Substitutions in a nanobody against a NIPSNAP domain protein

The target was a NIPSNAP domain-containing protein from Bacillaceae.

Target sequence: MKKQLQMIVYYEVKDSFFSQYKKAMDHIVALLPLFGAEDIKWRQIDSKPYRVVESFLLPTESHYFALKKLRKSKNHTVFGCLDQFISGGLQQVECCALKKEL

Starting nanobody: EVQLVESGGGLVQPGGSLRLSCAASGRTSSILSMAWYRQAPGKGRELVAGIDDAGVTVYADSVKGRFTISRDNAKNTLYLQMNSLRPEDTAVYYCAAYAKEYRGGNPNPYYVRTYWGQGTLVTVSS

A model of the two together, with the target as the first chain:
């Protein structure tokens, strides 16, 4: 029996960059499966300020901690590009994991 | 919908090479990234290599330096060049595509759907 983690990522996007953020988000979502993510979705939960939630499943805690680190890295070639779009930068990105039983 | 068809599998001796192909058809503009997986008997399906729409690649440690994933966007075809093959590479190889799907025509939220090919058998044996 395999246990998965639900990773939740949320942050606020700067109003003036939301269109550019949405294009960057397609690129982010394209990579997530290659890091083990399944059942990937994102949504806007507020429109002023623009608050965004991403949700996906990961197979292990190691995947969660590795992705959490990458999501906050300004130097990552893909995830780092969000630093300019997120209010307060990548340090304001919040990540949590919930255990999910299959 | 996206349809995936693999080809290029077969029997090869250790040290040999094969090139797998995966032709994508249908709503290919929705594809965000593609990957090769493999499943050996009695094991789960594992990622071998993946590539996104910008050409960023990932590889399983067991195949680094021996396998190369590539994509021809004009032909909507994914490739896996497999060199220096070993008996432990024996498996059914599956092509996967990760595509955007919108619910009810609403662009937010969307989710990622995985499409699978039917697989192609690679056997590495003396």
């Amino acid at each position: 029996m395999k246990k998965q983690l639900q990773m939740i990522v949320y942050y606020e996007v700067k109003d003036s960059f939301f269109s550019q953020y949405k294009k960057a988000m397609d690129h982010i979502v394209a990579l997530l499966p290659l890091f083990g993510a399944e059942d990937i979705k994102w949504r806007q939960i507020d429109s002023k300020p623009y608050r965004v939630v991403e949700s996906f499943l990961l197979p292990t805690e190691s995947h969660y901690f590795a992705l959490k680190k990458l999501r906050k890295s300004k130097n990552h070639t893909v995830f780092g590009c969000l630093d300019q779009f997120i209010s307060g930068g990548l340090q304001q990105v919040e990540c949590c994991a919930l255990k999910k039983e299959l | 919908e996206v349809q995936l068809v693999e080809s290029g599998g077969g029997l090869v001796q250790p040290g040999g090479s094969l090139r797998l192909s995966c032709a994508a058809s249908g709503r290919t503009s929705s594809i965000l990234s593609m990957a090769w997986y493999r499943q050996a008997p009695g094991k789960g399906r594992e990622l071998v290599a993946g590539i996104d729409d910008a050409g960023v690649t990932v590889y399983a440690d067991s195949v680094k330096g021996r396998f190369t994933i590539s994509r021809d966007n004009a032909k909507n075809t994914l490739y896996l060049q497999m060199n220096s093959l070993r008996p432990e590479d024996t498996a059914v190889y599956y092509c996967a595509a990760y595509a955007k799907e919108y619910r009810g025509g609403n662009p937010n939220p969307y989710y990622v759907r995985t499409y699978w090919g039917q697989g192609t058998l690679v056997t590495v044996s003396s």

All structures and binding effects described here were predicted by computation, and none was measured.

The first mutant put histidine in place of Leu32 in CDR1, glutamine in place of Val56 in CDR2 and histidine in place of Tyr111 in CDR3 (numbering sequentially along each chain). Predicted binding was far weaker than for the starting baseline. Leu32 had rested against target Asp26 and Ala30, and Val56 against target Leu31, while Tyr111 made little contact. The mutant could not be placed reliably, and no single substitution could be blamed.

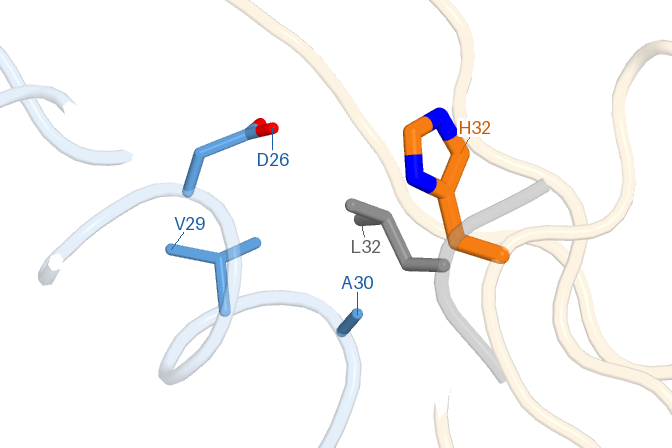
Histidine in place of Leu32 near target Asp26, Val29 and Ala30, with the old side chain gray, the new one orange and target residues blue. In every panel, a dashed line is a polar contact in that particular model; the discussion ignores those that don't recur across predictions.

With threonine in place of Ser33 in CDR1, computed binding fell sharply. Serine had nestled against target Ala30 and hydrogen-bonded to its backbone. Threonine kept a hydroxyl yet gave no dependable complex, suggesting little room for its extra methyl group.

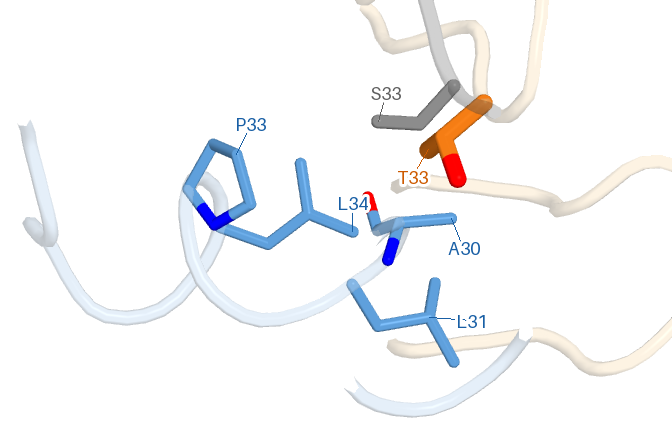
Threonine in place of Ser33, beside target Ala30, Leu31, Pro33 and Leu34.

Histidine in place of Tyr110 in CDR3 was predicted to impair binding severely. Tyrosine had lain against target Val29 and Trp42 and hydrogen-bonded to Asp26. The mutant's placement was uncertain, but a smaller, more polar ring may have covered that hydrophobic patch poorly.

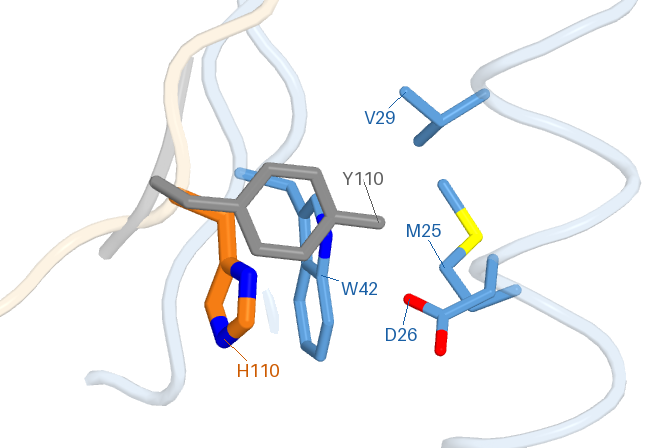
Histidine in place of Tyr110, near target Met25, Asp26, Val29 and Trp42.

Next came tyrosine in place of Ser33 and, in CDR3, threonine in place of Lys100 and phenylalanine in place of Val112. The modelled interaction got much weaker. The original residues had supplied the hydrogen bond to target Ala30, a salt bridge to target Asp26 and backbone pairing with target Ile40. No convincing arrangement emerged, perhaps because of crowding, lost charge or both.

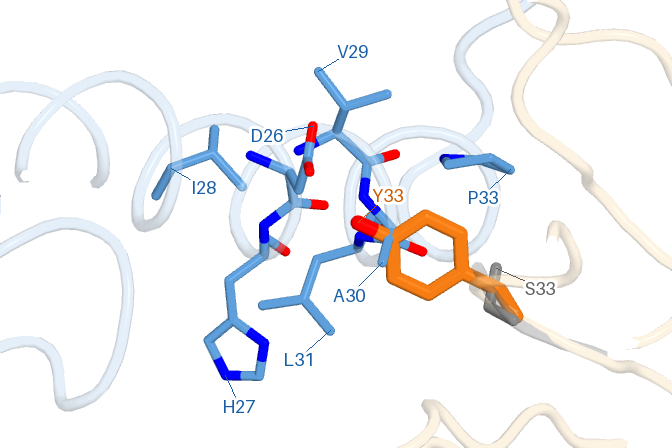
Tyrosine in place of Ser33, overlaid on the baseline pose near target Asp26 through Leu31 and Pro33.

Glutamine in place of Val112 was expected to hurt binding greatly. Besides pairing backbones with target Ile40, valine had packed against it. The new contacts could not be established, though a polar amide plausibly suited that nonpolar neighbour less well.

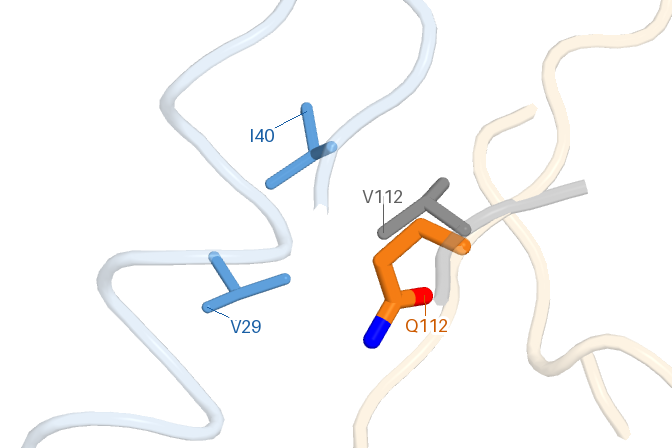
Glutamine in place of Val112, beside target Val29 and Ile40.

Another mutant combined glutamate in place of Asp53 in CDR2 with serine in place of Tyr98 and proline in place of Tyr110 in CDR3. Computed binding dropped steeply. Asp53 had only grazed target His27, whereas Tyr98 had covered target Pro33. The complex became uncertain, possibly because both rings were gone and proline constrained the loop.

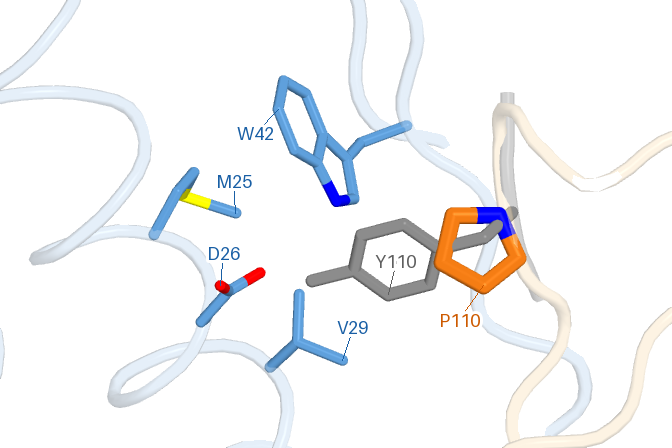
Proline in place of Tyr110, near target Met25, Asp26, Val29 and Trp42.

Threonine in place of Asp52 in CDR2 made predicted binding far stronger, and this mutant became the baseline. Aspartate had packed against target Leu31, and threonine reached Ala30 as well. A small, uncharged residue probably suited this nonpolar stretch of helix better than a carboxylate, which is costly to remove from water. Elsewhere, nanobody Leu32 gained contact with target Val29, while Val56 left target Leu31, Asn108 left target Trp42 and Val112 lost its backbone hydrogen bond.

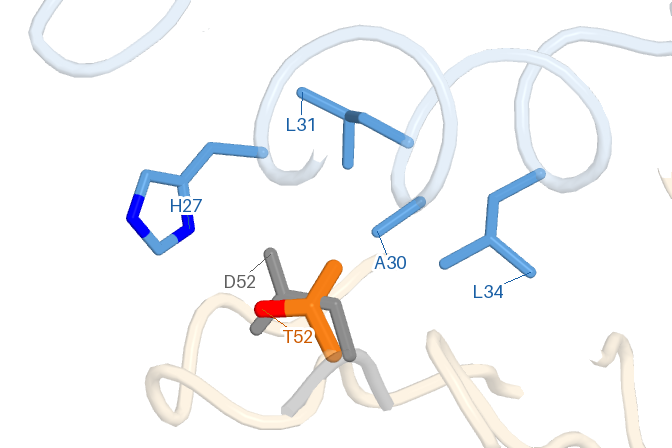
Threonine in place of Asp52, beside target His27, Ala30, Leu31 and Leu34.

Within CDR3, aspartate in place of Tyr98, arginine in place of Asn108 and tyrosine in place of Val112 together weakened the modelled interaction greatly. Tyr98 and Val112 had sat against target Pro33 and Ile40, with Asn108 just brushing target Arg43. Added charge or bulk could have interfered, but there was no trustworthy structure to show how.

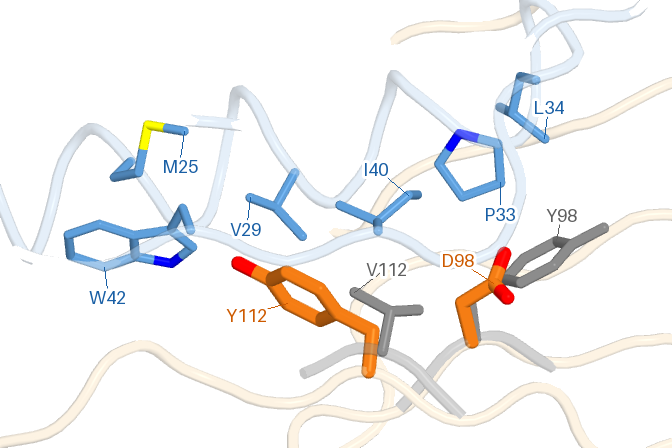
Tyrosine in place of Val112 and aspartate in place of Tyr98, overlaid on the baseline pose near target Val29, Pro33, Ile40 and Trp42.

With lysine in place of Leu32, computed binding went down. Leucine had touched target Val29 and Ala30. Lysine kept Ala30 and formed a salt bridge with target Asp26 but gave up Val29, and neighbouring Ser33 stopped packing against Ala30. The charge pair apparently did not repay the lost packing.

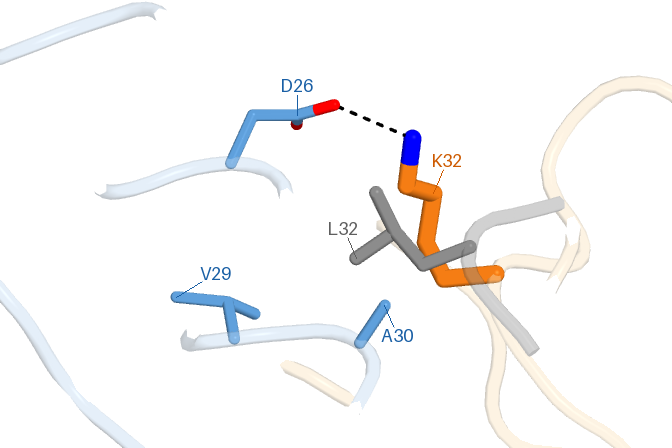
Lysine in place of Leu32, beside target Asp26, Val29 and Ala30.

Leucine in place of Ser33 was expected to hurt badly. It removed the hydroxyl available to bond with the backbone of target Ala30, and no clear binding mode remained. As with threonine and tyrosine, the side chain may have been too large.

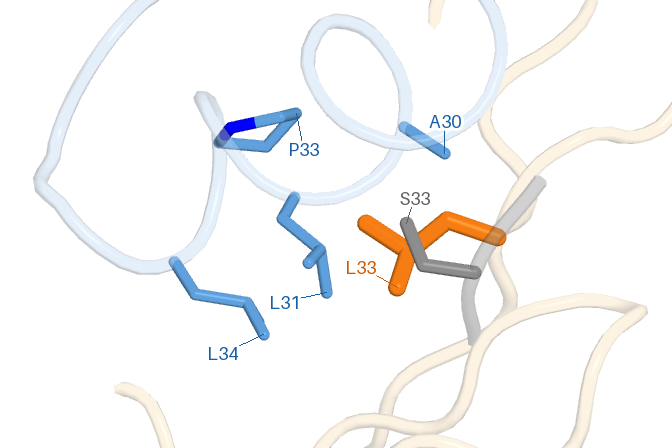
Leucine in place of Ser33, near target Ala30, Leu31, Pro33 and Leu34.

Asparagine in place of Leu32, glycine in place of Tyr98 and arginine in place of Asn108 left predicted binding much weaker. Asparagine kept target Ala30 but not Val29, glycine lost target Pro33, and arginine approached the like charge of target Lys22. Together these probably outweighed the backbone hydrogen bonds gained by nanobody Tyr110 and Val112.

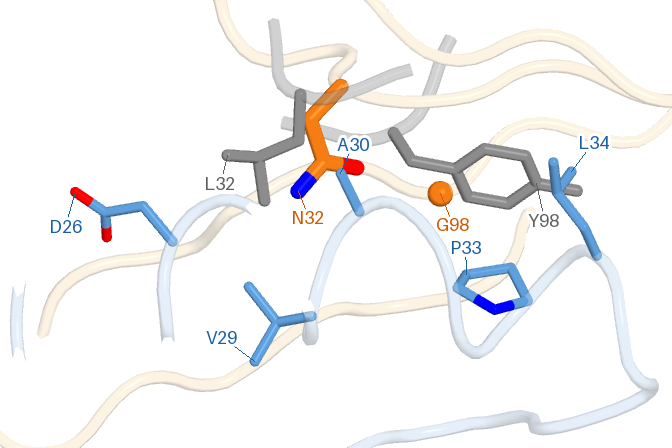
Asparagine in place of Leu32 and glycine in place of Tyr98, near target Asp26, Val29, Ala30, Pro33 and Leu34.

Arginine in place of Leu32 sent computed binding far down. Like lysine, it traded contact with target Val29 for a salt bridge to Asp26 and loosened the packing of nanobody Ser33. Framework Leu47 also lost contact with target Leu34. Position 32 seemed to need hydrophobic fit more than charge.

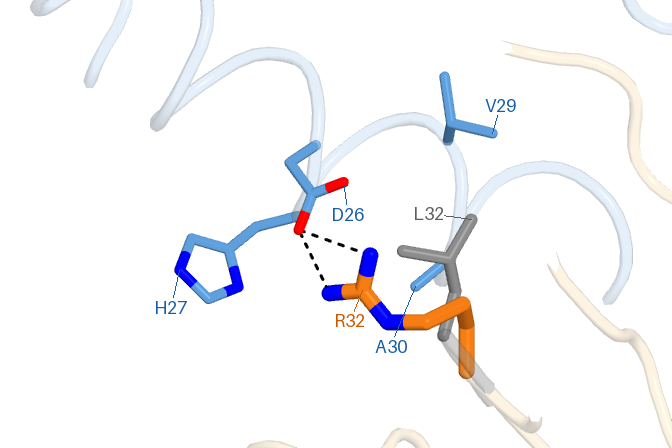
Arginine in place of Leu32, beside target Asp26, His27, Val29 and Ala30.

One mutant carried leucine in place of Ala35 in CDR1, tryptophan in place of Asn108 and phenylalanine in place of Tyr110. It was predicted to impair binding heavily. Ala35 and Asn108 had only skimmed target Leu34 and Arg43, while Tyr110 had hydrogen-bonded to target Asp26. Without a credible complex, the effects of added bulk and the missing hydroxyl could not be separated.

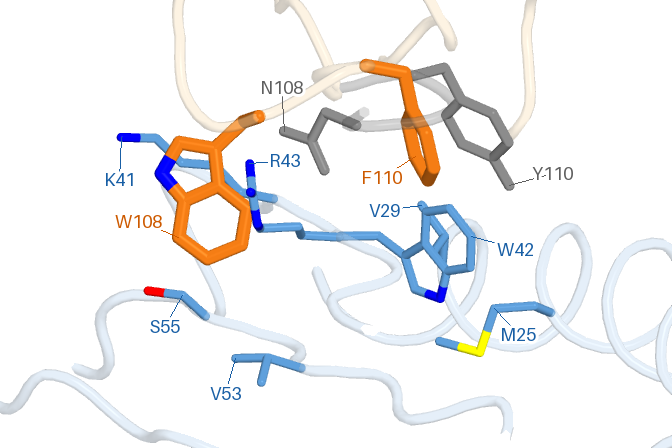
Tryptophan in place of Asn108 and phenylalanine in place of Tyr110, near target Met25, Val29, Lys41, Trp42 and Arg43.

With tryptophan in place of Thr52, the modelled interaction became far weaker. Threonine had fitted against target Ala30 and Leu31, whereas this mutant found no well-defined position. The large indole probably exceeded the available space.

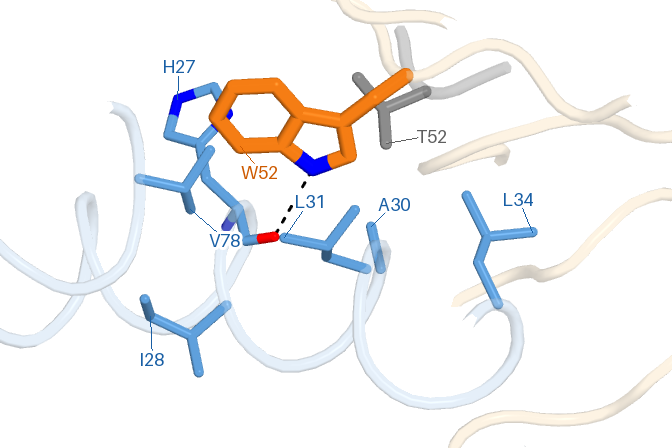
Tryptophan in place of Thr52, near target His27, Ala30, Leu31, Leu34 and Val78.

Asparagine in place of Tyr98 left predicted binding essentially unchanged, so the baseline stayed. Asparagine still packed against target Pro33, and nanobody Val112 regained its backbone bond to target Ile40. An aromatic ring therefore seemed dispensable here.

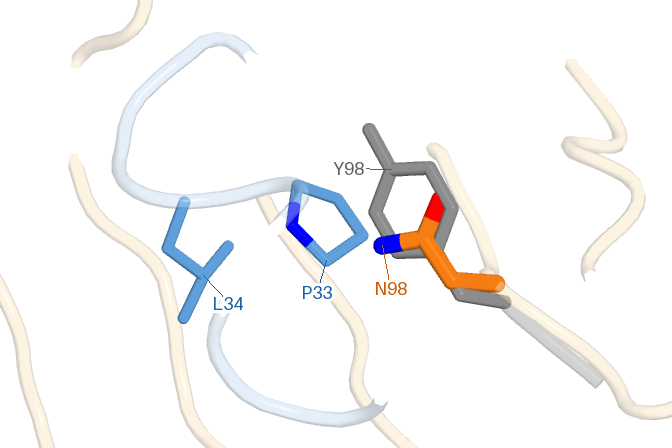
Asparagine in place of Tyr98, beside target Pro33 and Leu34.

Valine in place of Thr52 came with two CDR3 substitutions, valine in place of Pro109 and leucine in place of Tyr111. Computed binding rose sharply, and all three entered the baseline. Val52 kept the contacts with target Ala30 and Leu31, and Val109 kept target Arg43 but lost Trp42. Leu111 packed against target Lys41, whereas tyrosine had merely grazed Ile40.

Nanobody Asn108 and Tyr110 also gained backbone hydrogen bonds with target Gln44 and Trp42, although Tyr110 lost its bond to target Asp26 and Val56 lost contact with target Val78. Removing proline may have let CDR3 align with the target strand, and Val52 may have suited the nonpolar helix, but no substitution was tested alone.

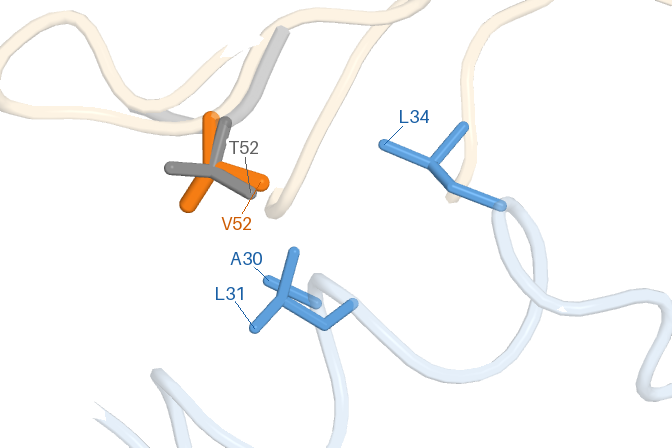
Valine in place of Thr52, beside target Ala30, Leu31 and Leu34.

Glutamine in place of Ile51 in CDR2, phenylalanine in place of Tyr98 and asparagine in place of Lys100 made predicted binding far weaker. Position 51 still hardly reached target Leu34, and phenylalanine kept target Pro33, but asparagine lost the salt bridge to target Asp26. That loss plausibly contributed, as did lost packing by nanobody Leu32 and Val109, despite new hydrogen bonds from Asn108 and Tyr110.

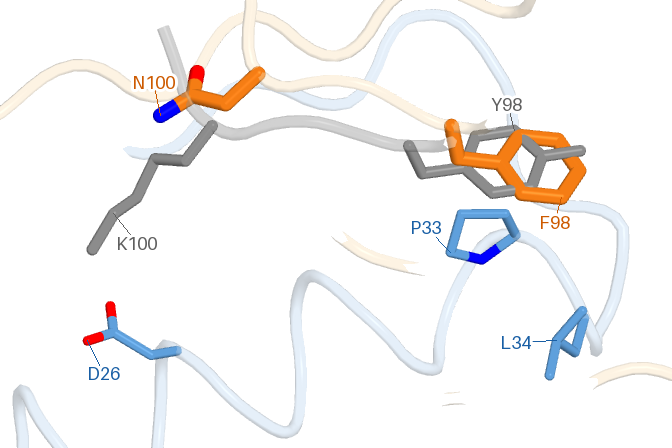
Phenylalanine in place of Tyr98 and asparagine in place of Lys100, near target Asp26, Pro33 and Leu34.

The best design overall had valine in place of Asp52, valine in place of Pro109 and leucine in place of Tyr111. Its predicted binding was far stronger than the starting nanobody's, and its interface was modelled with confidence.

Final nanobody: EVQLVESGGGLVQPGGSLRLSCAASGRTSSILSMAWYRQAPGKGRELVAGIVDAGVTVYADSVKGRFTISRDNAKNTLYLQMNSLRPEDTAVYYCAAYAKEYRGGNPNVYLVRTYWGQGTLVTVSS

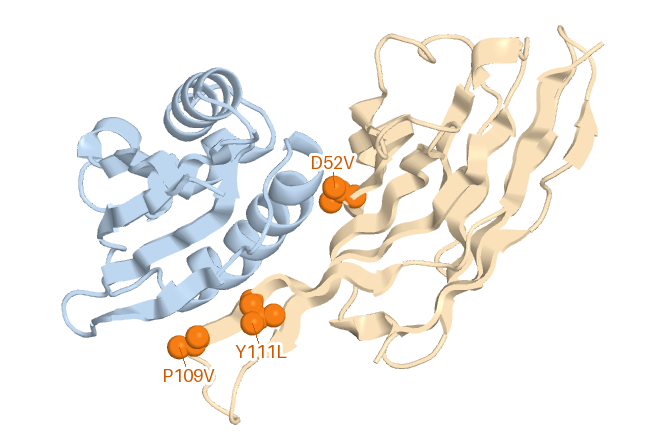
The whole final complex, with the target pale blue, the nanobody pale orange and side chains that differ from the start as orange spheres.

Against the target helix, the predictions favored a hydrophobic leucine at nanobody position 32, a small serine at 33 to bond with the backbone of target Ala30, and a compact, uncharged valine or threonine at 52. The best design also covered target Leu34 with Leu47 and Val58, and paired Lys100 with target Asp26. Position 98 accepted tyrosine or asparagine, both of which reached target Pro33.

Along target Ile40 to Gln44, they favored a CDR3 that paired its backbone through Asn108, Tyr110 and Val112, with tyrosine against target Val29 and Trp42 and aliphatic side chains at 109, 111 and 112. They argued against anything larger than serine at 33, positive charge at 32 even with a salt bridge, aspartate or a bulky ring at 52, histidine at 110 and glutamine at 112.